User: The target is an HTH arsR-type domain-containing protein from Actinomycetota: MSIKPVVTQNTTAMTPGSDEGTFPTGPVAGVQQLLVALADPVRLEMVRRLRNTGVPMACAQLYDGINKSTATHHFKTLREAGITERLVIDGQTHQRLRADEVDAAVPGLLDSIVDSANREATARVGS
The starting binder is a nanobody, numbered sequentially rather than by an antibody scheme: EVQLVESGGGLVQAGGSLRLFCAASGFTLSDFSTAWLRQAPGKRREWVALILPSGGTLYADSVKDRFTISRDNAKNTVSLQMNSLKPEDTAIYFCARILESPDMLWGQGTQVTVSS

The two are predicted to dock like this:
């Protein structure tokens, strides 16, 4: 489990009972690191759900069949690649896909990968 | 049958206000997160506001402090109060029940047009 203390680098979300906050994510990584981050079936599914919905989603909505610590590692990998950012709302951590930023860095990547992942999900049901 | 129906759209001058409504039938809104999203011509659909089952809310930066999402559990509706409207707020606004993509429920949308 990777815990980033918000206190040292962020003025948002440090006040008790205070606002929700967006926690800064670094720039979108280069294309190789983006591809590595997306090559895992769990992380690809997380991104697929985020892209398809277009909204921030609670962490629990982004995985099935793995434990929380494993999911936390995957979220960290996506954030370190600059693909997602972390939001806290009412004490609940959410992930938001940085779709515009990734599209600007590597045009067409998200759509190509997500469209293919969507087709694979449909084909498995049809068999 | 589960449904979401948006209403309240229309034409308004810049600086004006509108209130959108989203009525749910066939399920209880407070069991799910509900979002407002919008799509302007030639642009991708973007989220605007989110309300959690707990009542917690989150807003896109572009509308923060101008828009307020709220839920009326007795009427099973979610609303979006839009103040200080700008021409760039012109879009079709959609209400959505949030699950993973295949399970998202969408309304048909309501047009908001902000004239300068």
């Amino acid at each position: 489990m990777s815990i980033k203390p918000v206190v040292t680098q962020n003025t948002t979300a440090m006040t008790p009972g205070s606002d929700e906050g967006t926690f800064p994510t670094g720039p979108v990584a280069g294309v190789q690191q983006l591809l590595v981050a997306l090559a895992d079936p769990v992380r690809l599914e997380m991104v697929r759900r985020l892209r398809n919905t277009g909204v921030p989603m609670a962490c629990a909505q982004l995985y099935d069949g793995i434990n929380k610590s494993t999911a936390t590692h995957h979220f960290k990998t996506l954030r370190e690649a600059g693909i997602t950012e972390r939001l806290v709302i009412d004490g609940q951590t959410h992930q938001r896909l940085r779709a515009d930023e990734v599209d600007a860095a590597v045009p067409g990547l998200l759509d190509s990968i997500v469209d293919s992942a969507n087709r694979e999900a449909t084909a498995r049901v049809g068999s | 049958e589960v449904q979401l129906v948006e209403s309240g759209g229309g034409l308004v001058q810049a600086g004006g206000s509108l209130r959108l409504f989203c009525a749910a039938s066939g399920f209880t809104l407070s069991d799910f997160s509900t979002a407002w999203l919008r799509q302007a011509p030639g642009k991708r659909r973007e989220w605007v506001a989110l309300i959690l089952p707990s009542g917690g809310t989150l807003y896109a930066d572009s509308v923060k402090d101008r828009f307020t999402i709220s839920r009326d559990n007795a009427k099973n509706t979610v609303s979006l109060q839009m103040n200080s409207l700008k021409p760039e707020d012109t879009a079709i606004y959609f209400c959505a029940r949030i699950l993973e993509s295949p399970d998202m429920l969408w309304g048909q949308g309501t047009q908001v047009t902000v004239s300068s």
Where do they meet?

Reply: Every structure and outcome here is computed, and none rests on a binding measurement. Binder L37, W47 and I98 gather around the target loop bearing V55. In CDR2, L52 lies against target I89 and H94, while CDR3 reaches target R49, N52 and T53 on a helix.

User: What does L50I/T57M do in CDR2?

Reply: Predicted binding is essentially unchanged, so the starting design remains the current lead. The pose shifts and binder I50 rests on target P56, which leucine only grazed. Position 57 stays peripheral, brushing target I89.

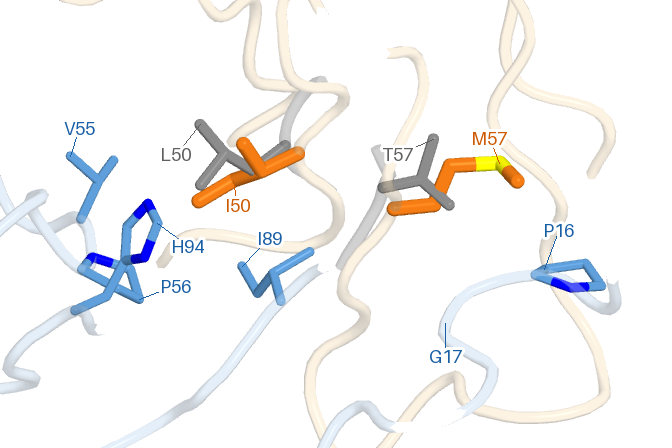
L50I/T57M near target P56, I89 and H94, with old side chains gray, new ones orange and target residues blue. Only one of the repeated predictions is pictured each time, with dashes for its possible hydrogen bonds; the discussion ignores those that don't recur across predictions.

User: And P102F in CDR3?

Reply: It is predicted to boost binding greatly and becomes the current lead. Proline had no stable contact, whereas phenylalanine lies against target R49 and M57, and binder M104 gains target V55. The ring plausibly suits arginine's flat guanidinium group and methionine's nonpolar chain.

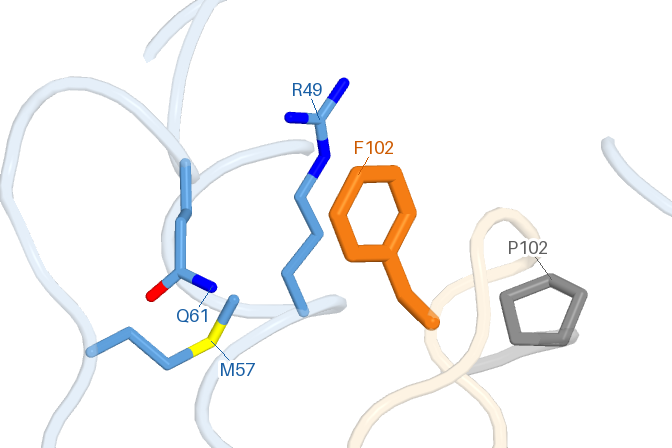
P102F with target R49, M57 and Q61.

User: What about nearby M104L?

Reply: This mutation is computed to be neutral and is not kept. Methionine touches target T53 and V55, leucine only T53, suggesting that this particular V55 contact is dispensable.

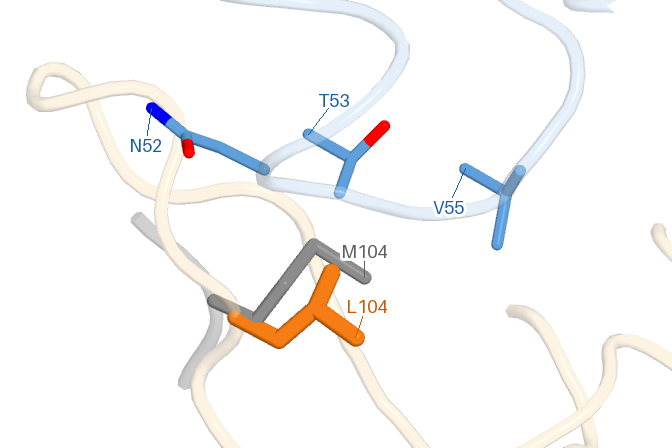
M104L with target N52, T53 and V55.

User: How does S30F in CDR1 fare?

Reply: It is predicted to impair binding. Neither serine nor phenylalanine touches the target consistently, so the contacts leave this unexplained.

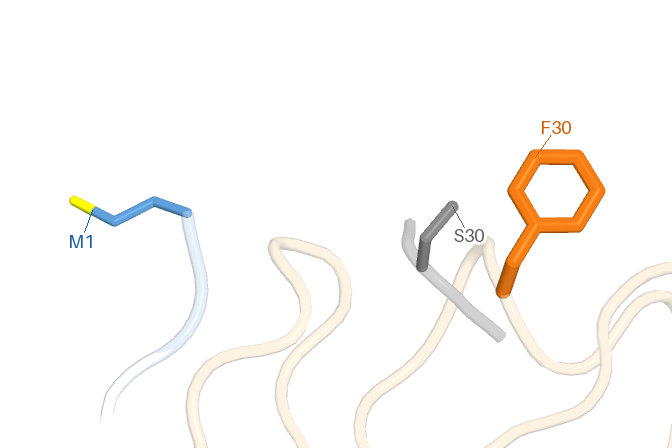
S30F with target M1.

User: What happens with L99D/D103Y in CDR3?

Reply: This candidate is expected to be a much weaker binder. Neither original residue has a steady partner. Binder D99 gains a backbone hydrogen bond with target Q61, but Y103 finds nothing, and in the shifted pose binder I98 and M104 lose target T53 and V55, respectively. Either mutation could be responsible.

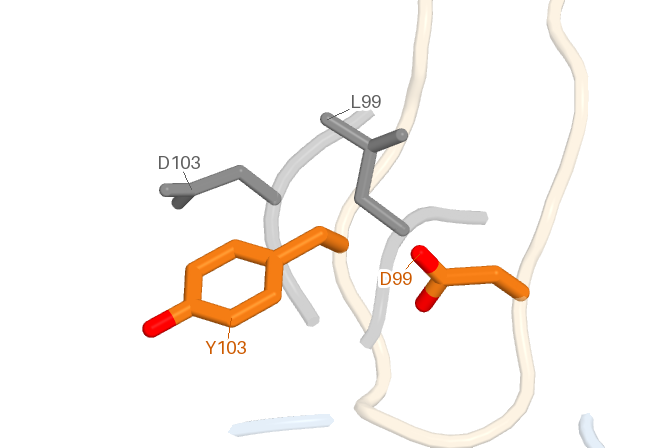
L99D/D103Y, with the old binder overlaid on the new pose and no target residue near enough to draw.

User: And D103Y/M104L?

Reply: The pair is computed to be favorable and joins the current lead. Unlike aspartate, binder Y103 rests on target N52 and hydrogen-bonds to N52 and N118, while L104 keeps target T53 but not V55. Since M104L alone was neutral, tyrosine probably supplies the gain, its ring and hydroxyl suiting these amides. That also casts suspicion on L99D in the previous candidate.

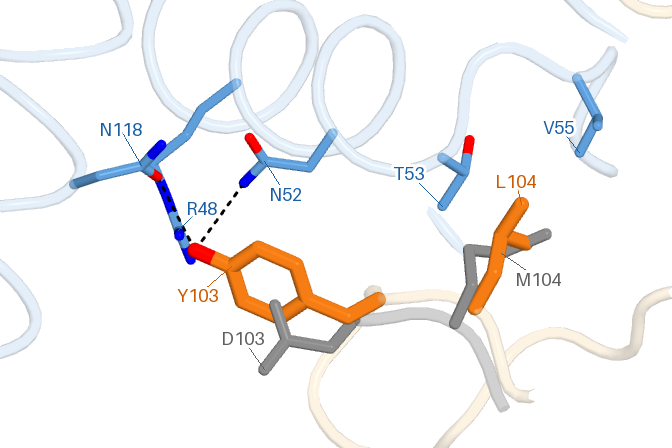
D103Y/M104L with target N52, T53, V55 and N118.

User: What does L58A do in CDR2?

Reply: It is predicted to improve binding and is carried forward. Leucine touched target L87 and I89; alanine keeps only I89. Binder A35 gains target V55, while binder G56 loses a backbone hydrogen bond to target D90. The smaller side chain may let the nanobody settle better around V55.

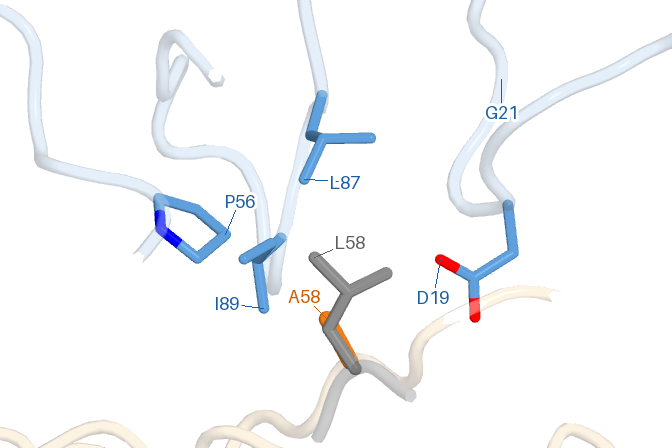
L58A with target P56, L87 and I89.

User: How about F102G/Y103N?

Reply: Together they are predicted to diminish binding. Glycine only skims target R49 and M57, asparagine lacks tyrosine's bonds to target N52 and N118, and binder I98 loses target T53 and M57. Both rings go at once, so their contributions cannot be separated.

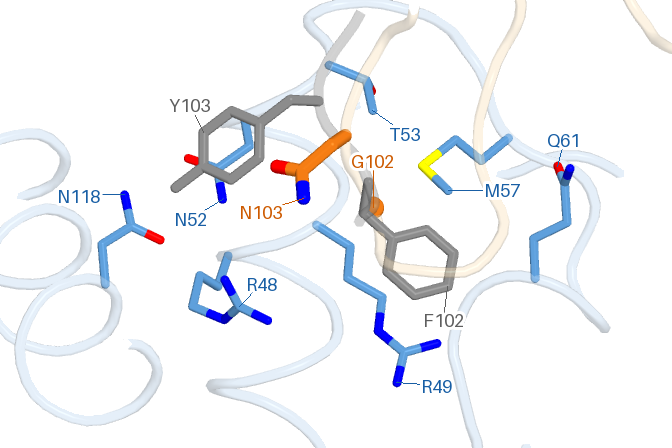
F102G/Y103N with target R49, N52, M57 and N118.

User: And L104P?

Reply: A weaker binder is expected. Proline still meets target T53, but binder A35 loses target V55, and binder I98 loses T53 and M57. Proline's constrained backbone may disturb how CDR3 sits.

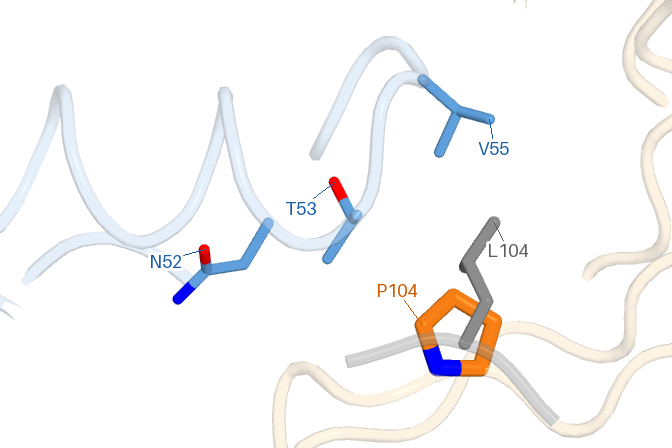
L104P with target N52, T53 and V55.

User: What comes of I98N/Y103L?

Reply: The combination is computed to be unfavorable. Binder I98 nestles against target T53, V55 and M57, whereas asparagine makes only glancing contacts. Binder L103 still touches target N52 but cannot make tyrosine's hydrogen bonds, and binder A35 leaves V55. Both lost packing and lost bonds could matter.

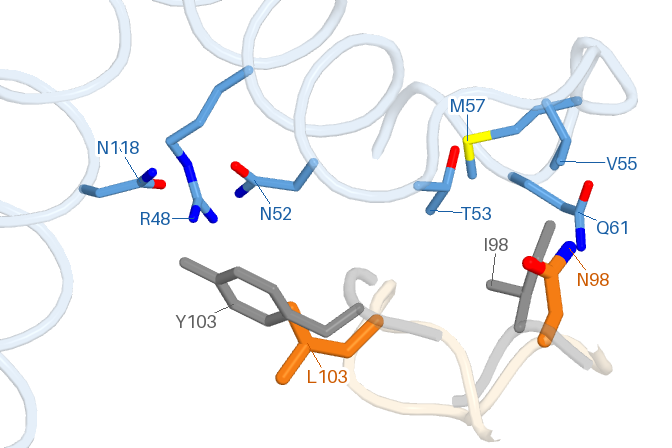
I98N/Y103L with target N52, T53, V55, M57 and N118.

User: What about L52F in CDR2?

Reply: It is predicted to impair binding severely. The ring keeps target I89 but trades H94 for D90, and binder A35 and I98 both lose target V55. Extra bulk here may unseat the neighboring interface.

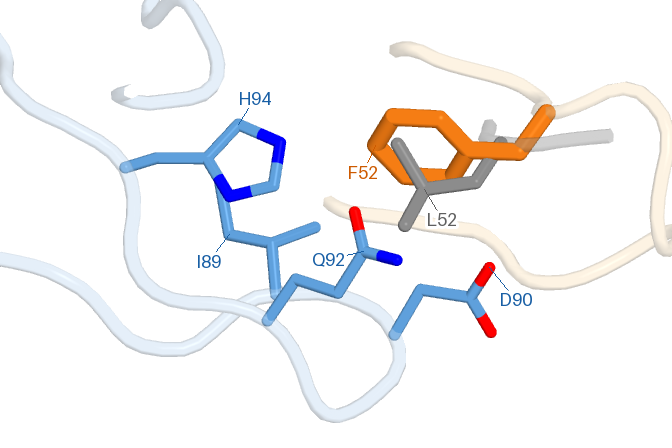
L52F with target I89, D90 and H94.

User: How does L104S compare with the current lead?

Reply: It is computed to be strongly unfavorable. Serine gives up target T53 and the pose moves, separating binder A35 and L37 from target V55, and binder L52 from target H94. New contacts, including a salt bridge from binder D61 to target R96, apparently cannot replace that packing.

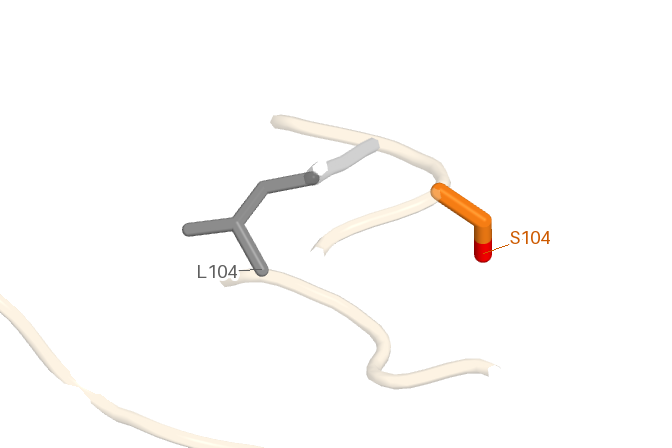
L104S, with the old binder overlaid on the new pose and no target residue within drawing range.

User: And T57K?

Reply: No appreciable change in binding is predicted, and the current lead stands. Lysine, like threonine, merely brushes target I89, consistent with a tolerant edge position.

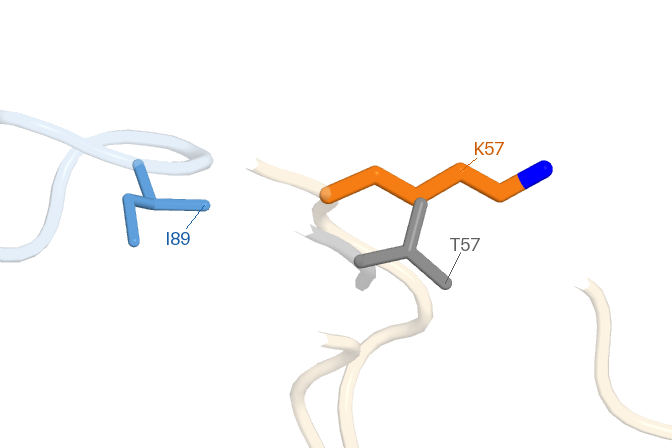
T57K with target I89.

User: What does F102I do?

Reply: It is predicted to diminish binding sharply. Isoleucine keeps target R49 but misses M57. As the pose shifts, binder Y103 loses its packing against target N52 and its bond to N118, and binder I98 loses T53, although polar contacts form with target D90 and D19. A branched chain seems unable to replace the ring's reach.

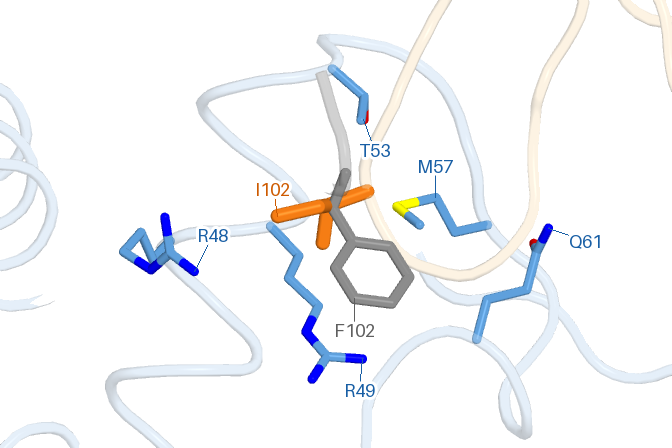
F102I with target R49, T53 and M57.

User: What about A35M/F102Q?

Reply: This candidate is expected to be a weaker binder. Binder M35 touches target V55 as alanine did. Glutamine exchanges the ring's packing against target R49 and M57 for a hydrogen bond to R48, and binder Y103 again loses its N52 packing and N118 bond. The contacts point toward F102Q, but neither mutation is isolated.

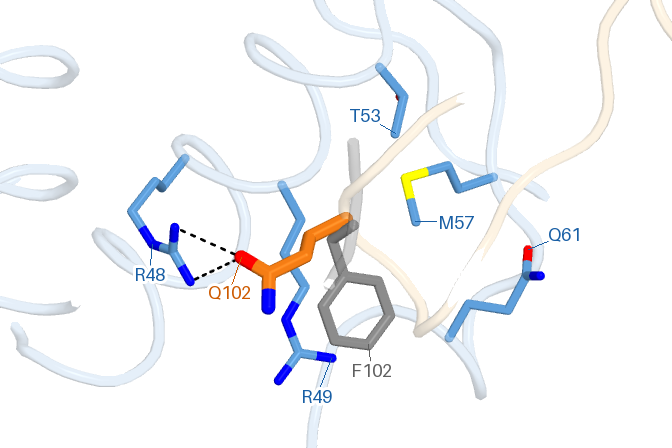
F102Q with target R48, R49 and M57.

User: And A35I/Y103L?

Reply: These mutations are predicted to impair binding. Binder I35 retains target V55, while L103 leaves target N52 and N118 for I3. In the altered pose, binder L50 gains target P56 and I89, but binder L37, I98 and F102 lose V55, T53 and M57, respectively. Either mutation might drive the movement.

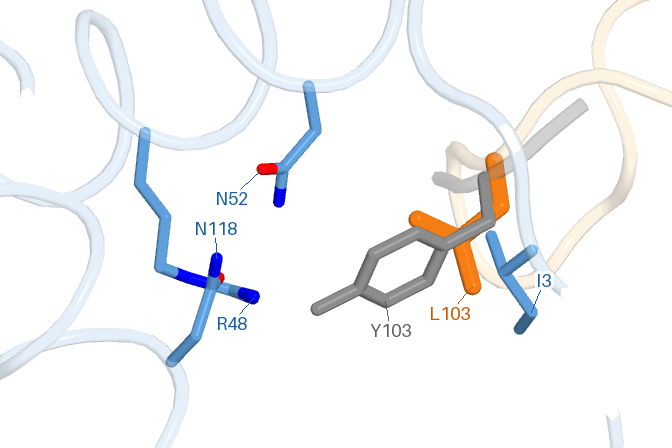
Y103L with target I3, N52 and N118.

User: How does L52Y fare?

Reply: A far weaker binder is expected. Tyrosine keeps target H94 but loses I89, the pose changes, and binder A35 parts from target V55. Taken with L52F, this suggests that the spot accommodates leucine better than an aromatic ring.

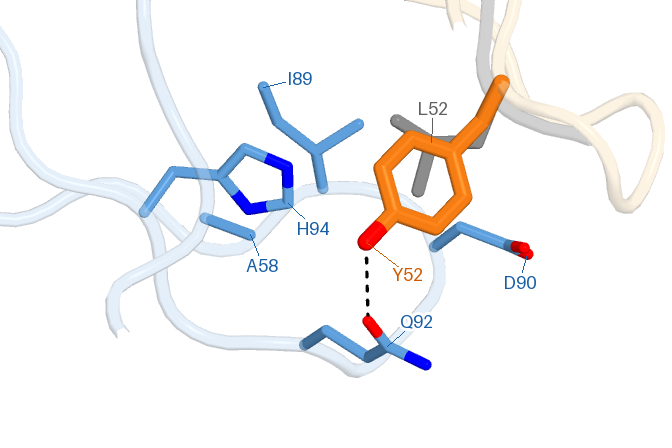
L52Y with target I89, D90 and H94.

User: What happens with I98K?

Reply: It is computed to be unfavorable. Lysine preserves the contacts with target T53, V55 and M57 and adds a hydrogen bond to Q61, so contacts alone do not explain this. Partly burying a charge may be the cost.

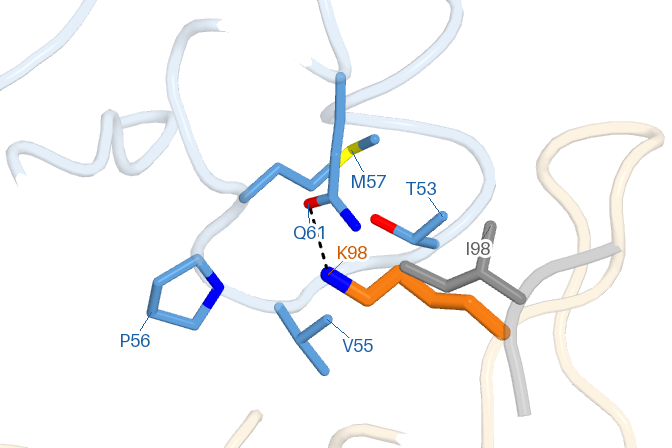
I98K with target T53, V55, M57 and Q61.

User: Which design comes out best, and what does this target want?

Reply: The best is L58A/P102F/D103Y/M104L, expected to be a much stronger binder than the start, with a confidently modelled interface: EVQLVESGGGLVQAGGSLRLFCAASGFTLSDFSTAWLRQAPGKRREWVALILPSGGTAYADSVKDRFTISRDNAKNTVSLQMNSLKPEDTAIYFCARILESFYLLWGQGTQVTVSS

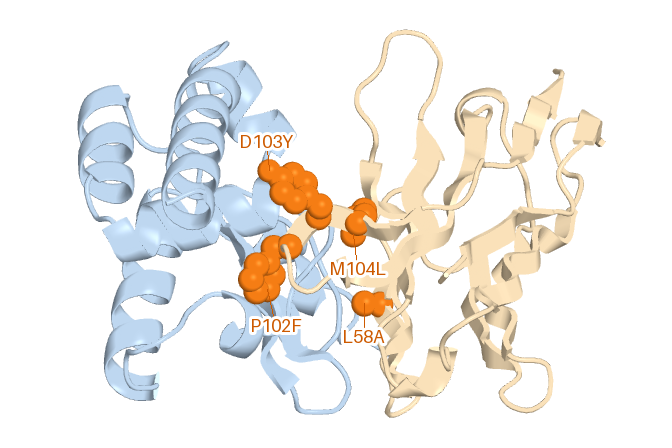
The final complex, with the target pale blue, the binder pale orange and side chains that differ from the start as orange spheres.

The predictions favor two aromatic residues in CDR3: F102 spanning target R49 and M57, and Y103 hydrogen-bonding to target N52 and N118. They also favor nonpolar packing around target V55, supplied by binder A35, L37, W47 and I98, with leucine or methionine at 104 against target T53. In CDR2, they prefer leucine at 52 against target I89 and H94, and the smaller alanine at 58, while 57 tolerates change.

They argue against aromatic rings at binder positions 52 and 30, lysine at 98, proline or serine at 104, and removing the ring at 102 or, less certainly, 103. An added hydrogen bond or salt bridge does not appear to compensate when the central packing is disturbed.